Interviewer: The target is a DUF835 domain-containing protein from an unclassified Thermococcus, possibly just one domain of it: MKIFTLGGASGIFLCDHLEKWELFLTLLNSRKGFVISREPLSFVKRRLGSKEVPVLWLTKVEGENSVHPSRLPYLLQTLVDFMRGEDAPKVVLLDGFEYLVLENGFKPVFKFLTSLKDYALLNNTIVLLPLSKKAFDEREYAMLSKEFPRARSRE

The starting minibinder is: NDDDDDDYDSSGKVRGNARDFTVEIVRAGREVIFNIPVEGYLVIIVFDLRDPLAEYDIRIRQRGNTITITVEVTTSDGRTITATVTIDVN

Computed backbone of the complex, before any changes:
Amino acid sequence: MKIFTLGGASGIFLCDHLEKWELFLTLLNSRKGFVISREPLSFVKRRLGSKEVPVLWLTKVEGENSVHPSRLPYLLQTLVDFMRGEDAPKVVLLDGFEYLVLENGFKPVFKFLTSLKDYALLNNTIVLLPLSKKAFDEREYAMLSKEFPRARSRE
Amino acid sequence: NDDDDDDYDSSGKVRGNARDFTVEIVRAGREVIFNIPVEGYLVIIVFDLRDPLAEYDIRIRQRGNTITITVEVTTSDGRTITATVTIDVN
């Protein structure tokens, strides 16, 4: 038995890397999904099984289903197009947050997230943002915690 | 008082104190998932059951600023599994 509690029905929610797949797949059962992954597509497809979910691999390797981590405007537009594509509940797994910060700096990625949050609120979308608290200094984590609620879990 | 008038079987809606609460039940393979939007929260309860004949009893009670959600699952072989979640709605 597992229980998740989100402090909202849409928006961006911080979560633990250890819980990201369980929470995403749970939400996916009643929602349309999209995955931005730091892991290669083969790994992600094994997690998804037979579920047909769009996936972009966040990587500097060029490929059909990849996106370079510096391309924040493209990433934003891609996710917004997904959110607007159907009048249905939606869930996004936005993995690779620390990688985005490494490539772009914290401030540009934070601005990207605040824009993404507004579209998620408007379009009945839950965006999961896995992160490790240890990857950020106290000021950065305080900004994240103030702007985005955390998904809570227990057994 | 209608604060305690909330005990009935699951049918997609759960009657609480002075209002109805929406409950979505999703059966996905061996899992049964309860999605319960309550007062600006989304509560998700997952039972890993291999029992498509399991029966569910859902009770939602509000006492002041506290909402208590209880989901009781009775398996077809008679076992009982209970989840209880409490939310403060200040």

Designer: All structures and effects here come from computed predictions, not measurements.

Interviewer: Does p.Leu42Phe/p.Ala83Phe weaken or strengthen the binder's grip?

Designer: It greatly weakens the predicted grip. Position 42, in binder strand 4, keeps its backbone hydrogen bond to target Leu6, and 83, in strand 7, still meets target Met1. With those contacts intact, crowding by either ring is only a guess.

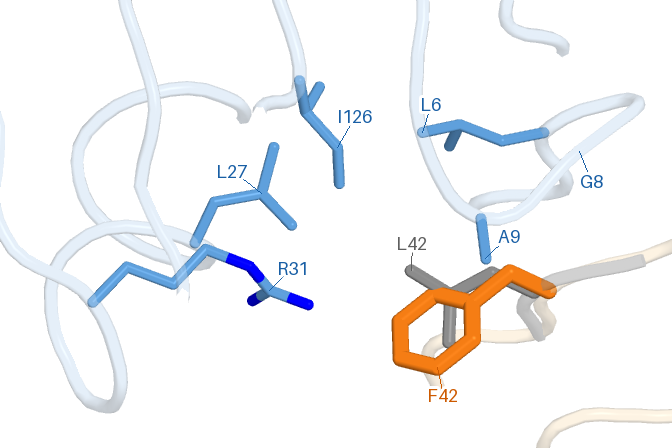
The p.Leu42Phe change near target Leu6 and Leu27, with the old side chain gray, the new orange and target residues blue. Here and below, any dashes link polar atoms that lie close in one sampled model; a bond that most other predictions lack is treated as absent in the text.

Interviewer: Would p.Leu42Ala/p.Ile44Arg beat the template, our best design so far?

Designer: Probably not; it falls far short, with no reliable predicted placement. Ile44, also in strand 4, lies against target Phe4 and Leu27. Putting a charge on that greasy patch while shrinking Leu42 plausibly undermines it.

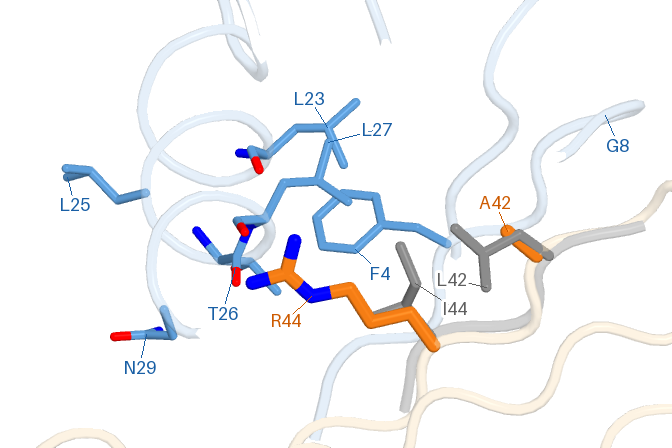
The p.Leu42Ala/p.Ile44Arg changes, overlaid on the earlier pose, near target Phe4 and Leu27.

Interviewer: What would you expect from p.Glu24Gln/p.Leu42Ile/p.Ala83Arg?

Designer: Probably much weaker binding. Gln24 in strand 2 gains a hydrogen bond to target Ser30, and Ile42 reaches target Ala9. But binder Ile33 loses target Asn29, and the backbone of binder Thr84 loses target Arg154. No single change can be blamed.

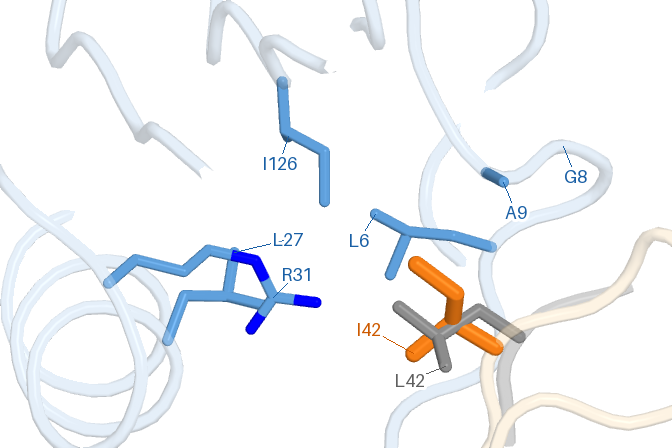
The p.Leu42Ile change near target Leu6 and Ala9.

Interviewer: Does p.Asp20Arg/p.Pro37Glu loosen or tighten the grip?

Designer: It is predicted to tighten it, so this becomes the template. Glu37 in strand 3 touches target Ala9, where proline had no steady contact, and binder Leu42 now rests against target Leu6. Position 20 stays off the interface, though either change could be responsible.

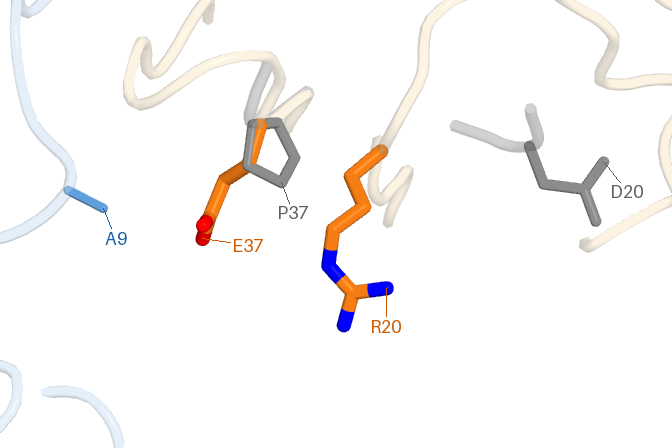
The p.Asp20Arg/p.Pro37Glu changes, with target Ala9.

Interviewer: Would p.Ser10Gly/p.Ile25Val/p.Tyr41Phe outdo the template?

Designer: Probably not; they come out even, and the template stays. Positions 10 and 25 have no steady target contact. In strand 4, Phe41 covers target Gly7 as tyrosine does, suggesting the hydroxyl is dispensable.

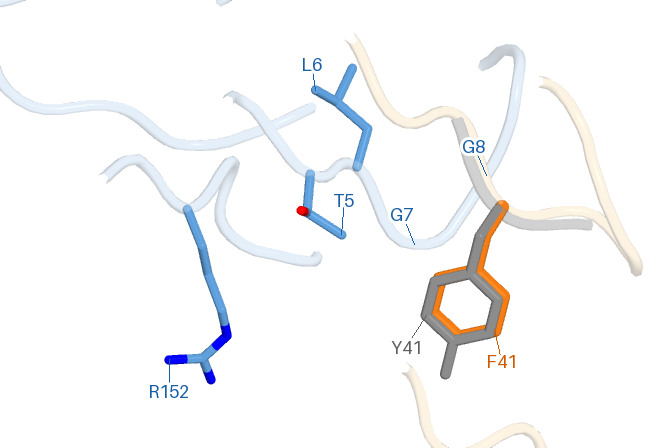
The p.Tyr41Phe change near target Gly7.

Interviewer: What should p.Tyr41Trp/p.Ile44Val/p.Arg50Glu/p.Asp88Thr do to binding?

Designer: Probably strengthen it, and all four changes carry forward. Trp41 spreads over target Thr5 and Leu6 as well as Gly7. Val44 gives up target Leu27 but keeps its backbone bond and packing with Phe4. Positions 50 and 88 lack steady contacts. The broader ring is a plausible cause, but is not isolated.

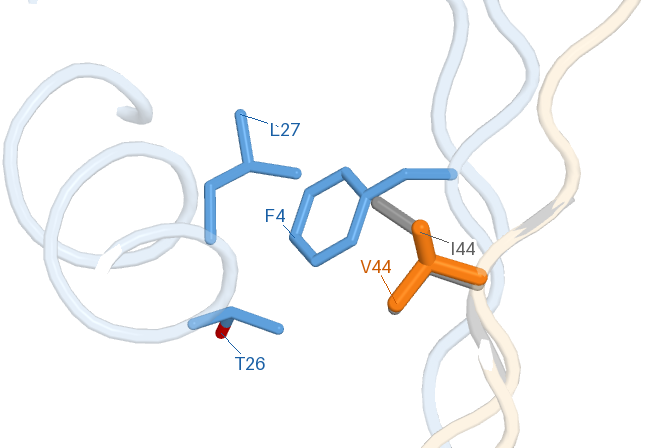
The p.Ile44Val change near target Phe4 and Leu27.

Interviewer: Is the grip weaker or stronger with p.Val44Gln/p.Thr84Met?

Designer: Far weaker in the prediction, which finds no dependable pose. Like arginine earlier, glutamine puts a polar group where the template meets target Phe4. Replacing Thr84, whose backbone bonds to target Arg154, may also contribute.

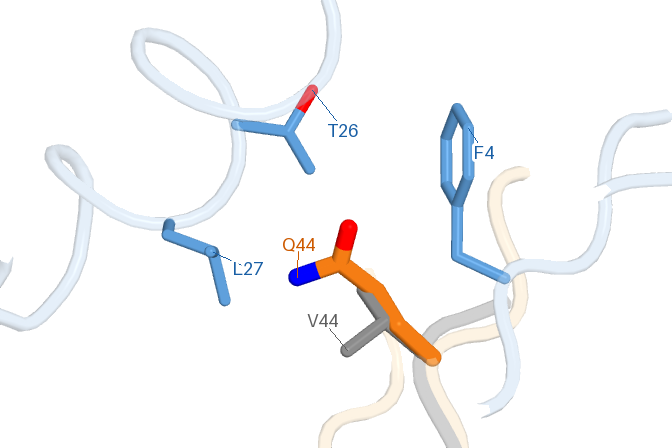
The p.Val44Gln change near target Phe4.

Interviewer: If built, would p.Val26Gln/p.Leu42Asn/p.Ile45Trp/p.Val46Phe beat the template?

Designer: Probably not; it trails badly and cannot be placed with confidence. Binder Val26 only grazes the target, but 42, 45 and 46 run along target Leu6, Ile3 and Lys2. Added polarity and bulk may disrupt that strand pairing.

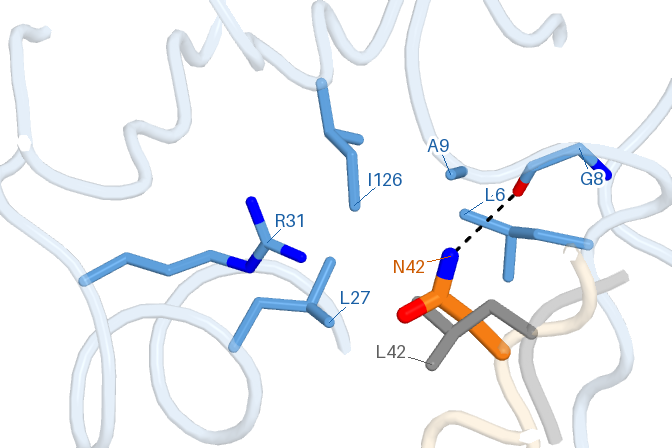
The p.Leu42Asn change near target Leu6 and Leu27.

Interviewer: What do you expect of p.Val46Ser/p.Phe47Met/p.Ala83Tyr?

Designer: Probably a large loss. Ser46 keeps the backbone bond to target Lys2, and 47 and 83 still touch target Met1. Despite new contacts elsewhere, binder Val44 stops packing against target Phe4. Valine favors strands more than serine does, so the pairing may sit less well.

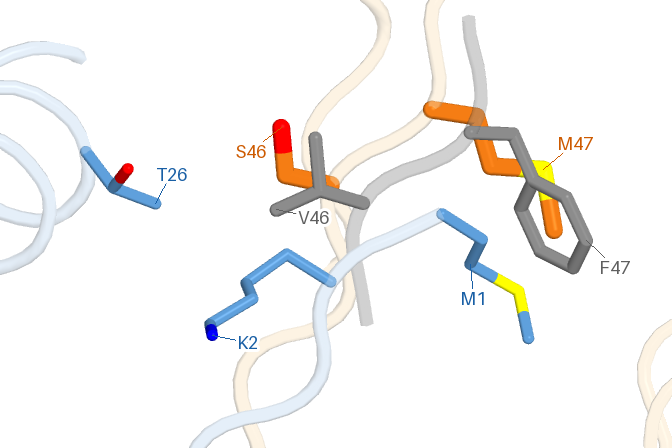
The p.Val46Ser/p.Phe47Met changes near target Met1 and Lys2.

Interviewer: Does p.Val46His/p.Ala83Leu weaken or strengthen the hold?

Designer: It sharply weakens the modelled hold. His46 retains the bond to target Lys2, and Leu83 adds target Ile3, yet Val44 again loses its packing with target Phe4. Both variants with that loss replace Val46 and enlarge Ala83, so either could be the cause.

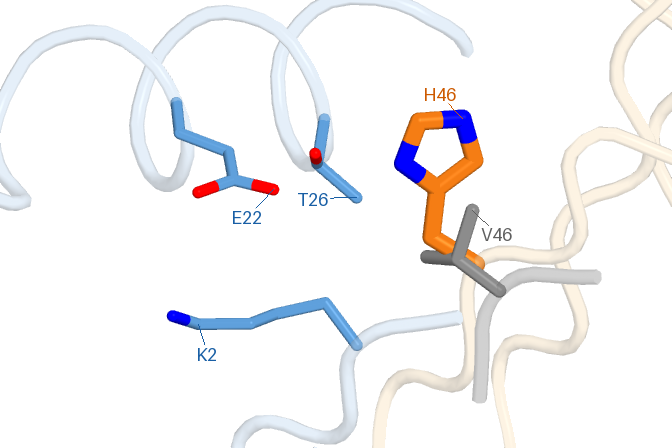
The p.Val46His change near target Lys2 and Thr26.

Interviewer: Would p.Leu42Pro/p.Val46Phe bind better than the template?

Designer: Probably far worse, with no credible pose predicted. Proline lacks the backbone NH used in strand pairing, so it likely disrupts the link to target Leu6. Phe46 adds bulk further along, beside target Lys2.

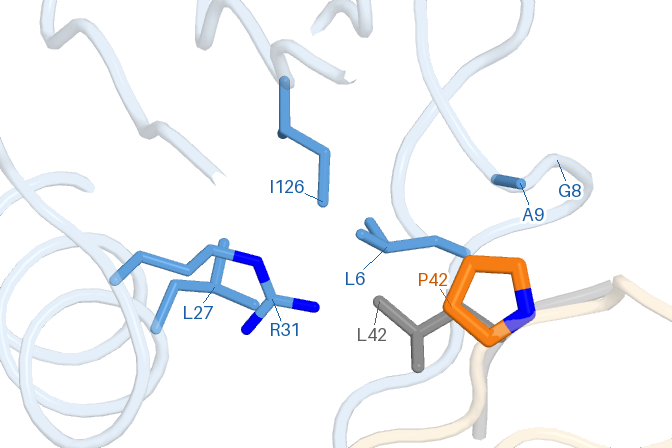
The p.Leu42Pro change near target Leu6.

Interviewer: What would p.Trp41Leu/p.Val44Ile do to binding?

Designer: Probably weaken it. Ile44 regains target Leu27, but Leu41 touches only target Gly7, giving up Thr5 and Leu6. I infer that the lost ring surface outweighs the regained contact.

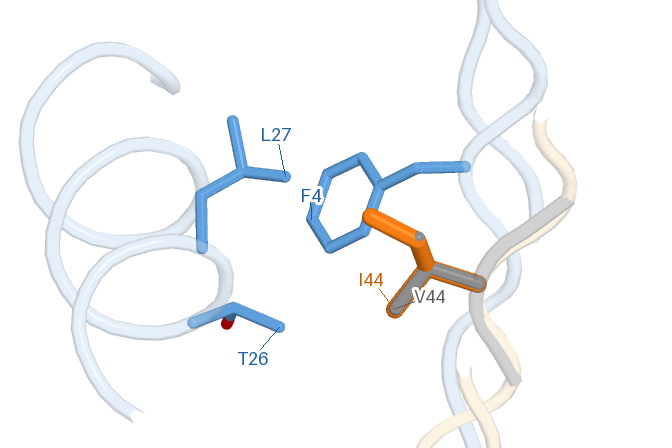
The p.Val44Ile change near target Phe4 and Leu27.

Interviewer: Does p.Val43Ala/p.Val46Leu/p.Phe47Lys help or hurt the grip?

Designer: It hurts the predicted grip badly, leaving the placement uncertain. Strand 4 loses two beta-branched valines, which favor an extended backbone, and a charged lysine replaces the ring against target Met1. Any of these could matter.

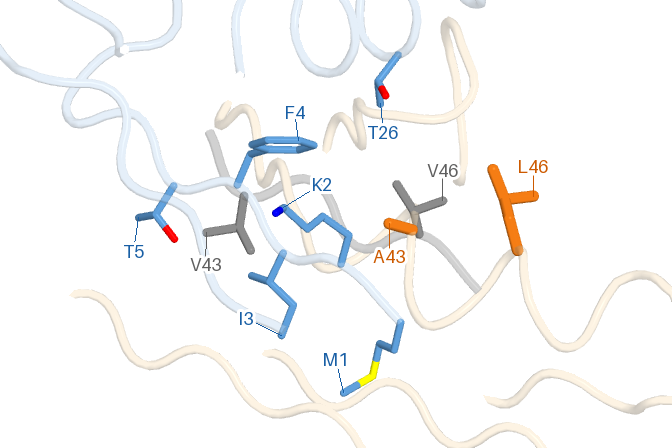
The p.Val43Ala/p.Val46Leu changes, overlaid on the earlier pose, along target Met1 to Thr5.

Interviewer: Would p.Val26Met/p.Glu37Ile/p.Val43Tyr/p.Ile45Phe overtake the template?

Designer: Probably not, by a wide margin. Met26, Ile37 and Tyr43 turn glancing contacts into packing against target Ser30, Ala9 and Thr5, respectively, while Phe45 keeps target Ile3. These contacts don't explain the drop.

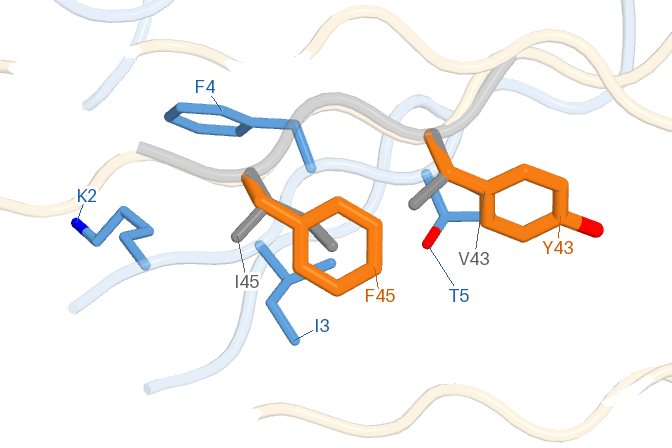
The p.Val43Tyr/p.Ile45Phe changes near target Ile3 and Thr5.

Interviewer: What effect do you expect from p.Asp9Pro/p.Gly16Ser/p.Asp51Glu?

Designer: Probably stronger binding, making this the template. None of these positions steadily touches the target: 9 and 51 lie in loops, 16 in strand 1. Elsewhere, binder Val26 settles against target Asn29, and Val43 and Ile87 meet target Thr5 as Trp41 leaves it. The effect seems indirect, perhaps through a steadier fold.

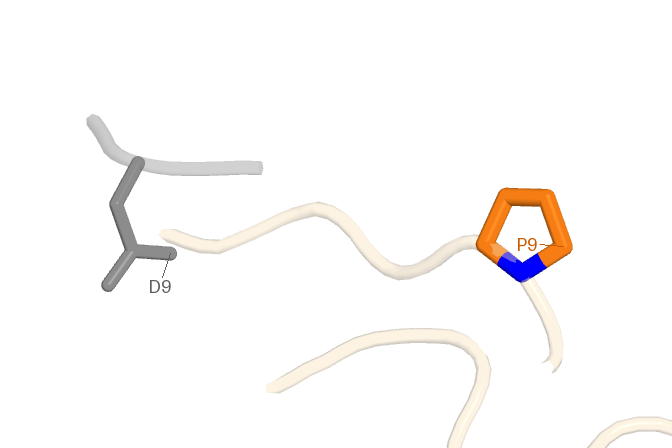
The p.Asp9Pro change, with the old binder overlaid on the new pose and no target residue close enough to draw.

Interviewer: Does p.Ser11Thr/p.Trp41Leu/p.Val44Ile/p.Glu50Arg weaken or strengthen the grip?

Designer: It weakens it in the prediction. Positions 11 and 50 stay clear of the target. Ile44 again reaches target Leu27, while Leu41 loses target Leu6. Binder Val43 and Ile87 also leave target Thr5, and Asn35 loses its hydrogen bond to target Ser30. The repeated pair at 41 and 44 is the likeliest cause.

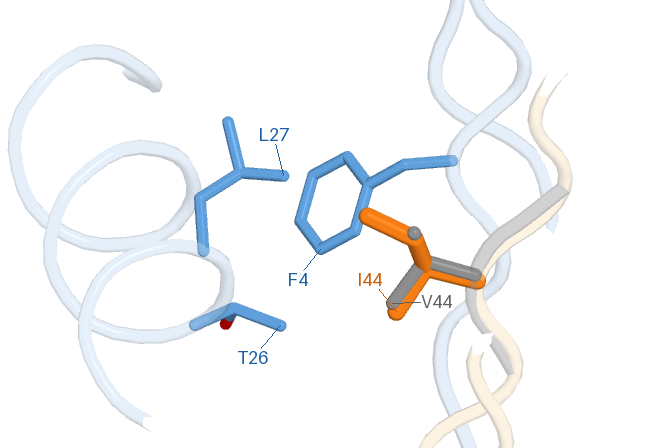
The p.Val44Ile change beside target Phe4, Thr26 and Leu27.

Interviewer: Which design is best overall?

Designer: The template carrying p.Asp9Pro/p.Gly16Ser/p.Asp20Arg/p.Pro37Glu/p.Tyr41Trp/p.Ile44Val/p.Arg50Glu/p.Asp51Glu/p.Asp88Thr. It has a confidently modelled interface and is predicted to bind far better than the start: NDDDDDDYPSSGKVRSNARRFTVEIVRAGREVIFNIEVEGWLVVIVFDLEEPLAEYDIRIRQRGNTITITVEVTTSDGRTITATVTITVN

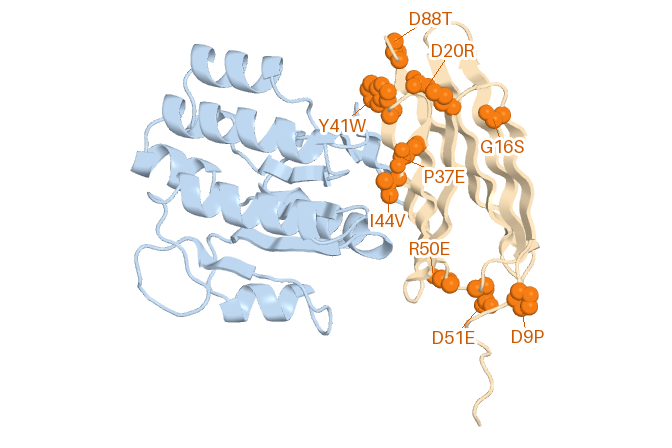
The final complex, with the target pale blue, the binder pale orange and side chains that differ from the start as orange spheres.

Interviewer: What does this target want from a binder?

Designer: The predictions favor a strand that pairs with the target's N-terminal strand, with the backbones of binder Leu42, Val44 and Val46 bonding to target Leu6, Phe4 and Lys2. They favor an aromatic at 41 over target Gly7, apparently tryptophan, then leucine at 42, compact beta-branched hydrophobics from 43 to 46, and phenylalanine at 47 against target Met1.

Around that strand, binder Val26, Ile33 and Asn35 meet the target helix at Thr26, Asn29 and Ser30. Binder Ala83, Val85 and Ile87 supply nonpolar contacts with target Met1, Ile3 and Thr5.

The predictions disfavor polar residues at 44, proline or added bulk from 42 to 46, and anything larger than alanine at 83. Those changes always come in combinations, so each warning is an inference. Extra contacts alone do not guarantee better predicted binding.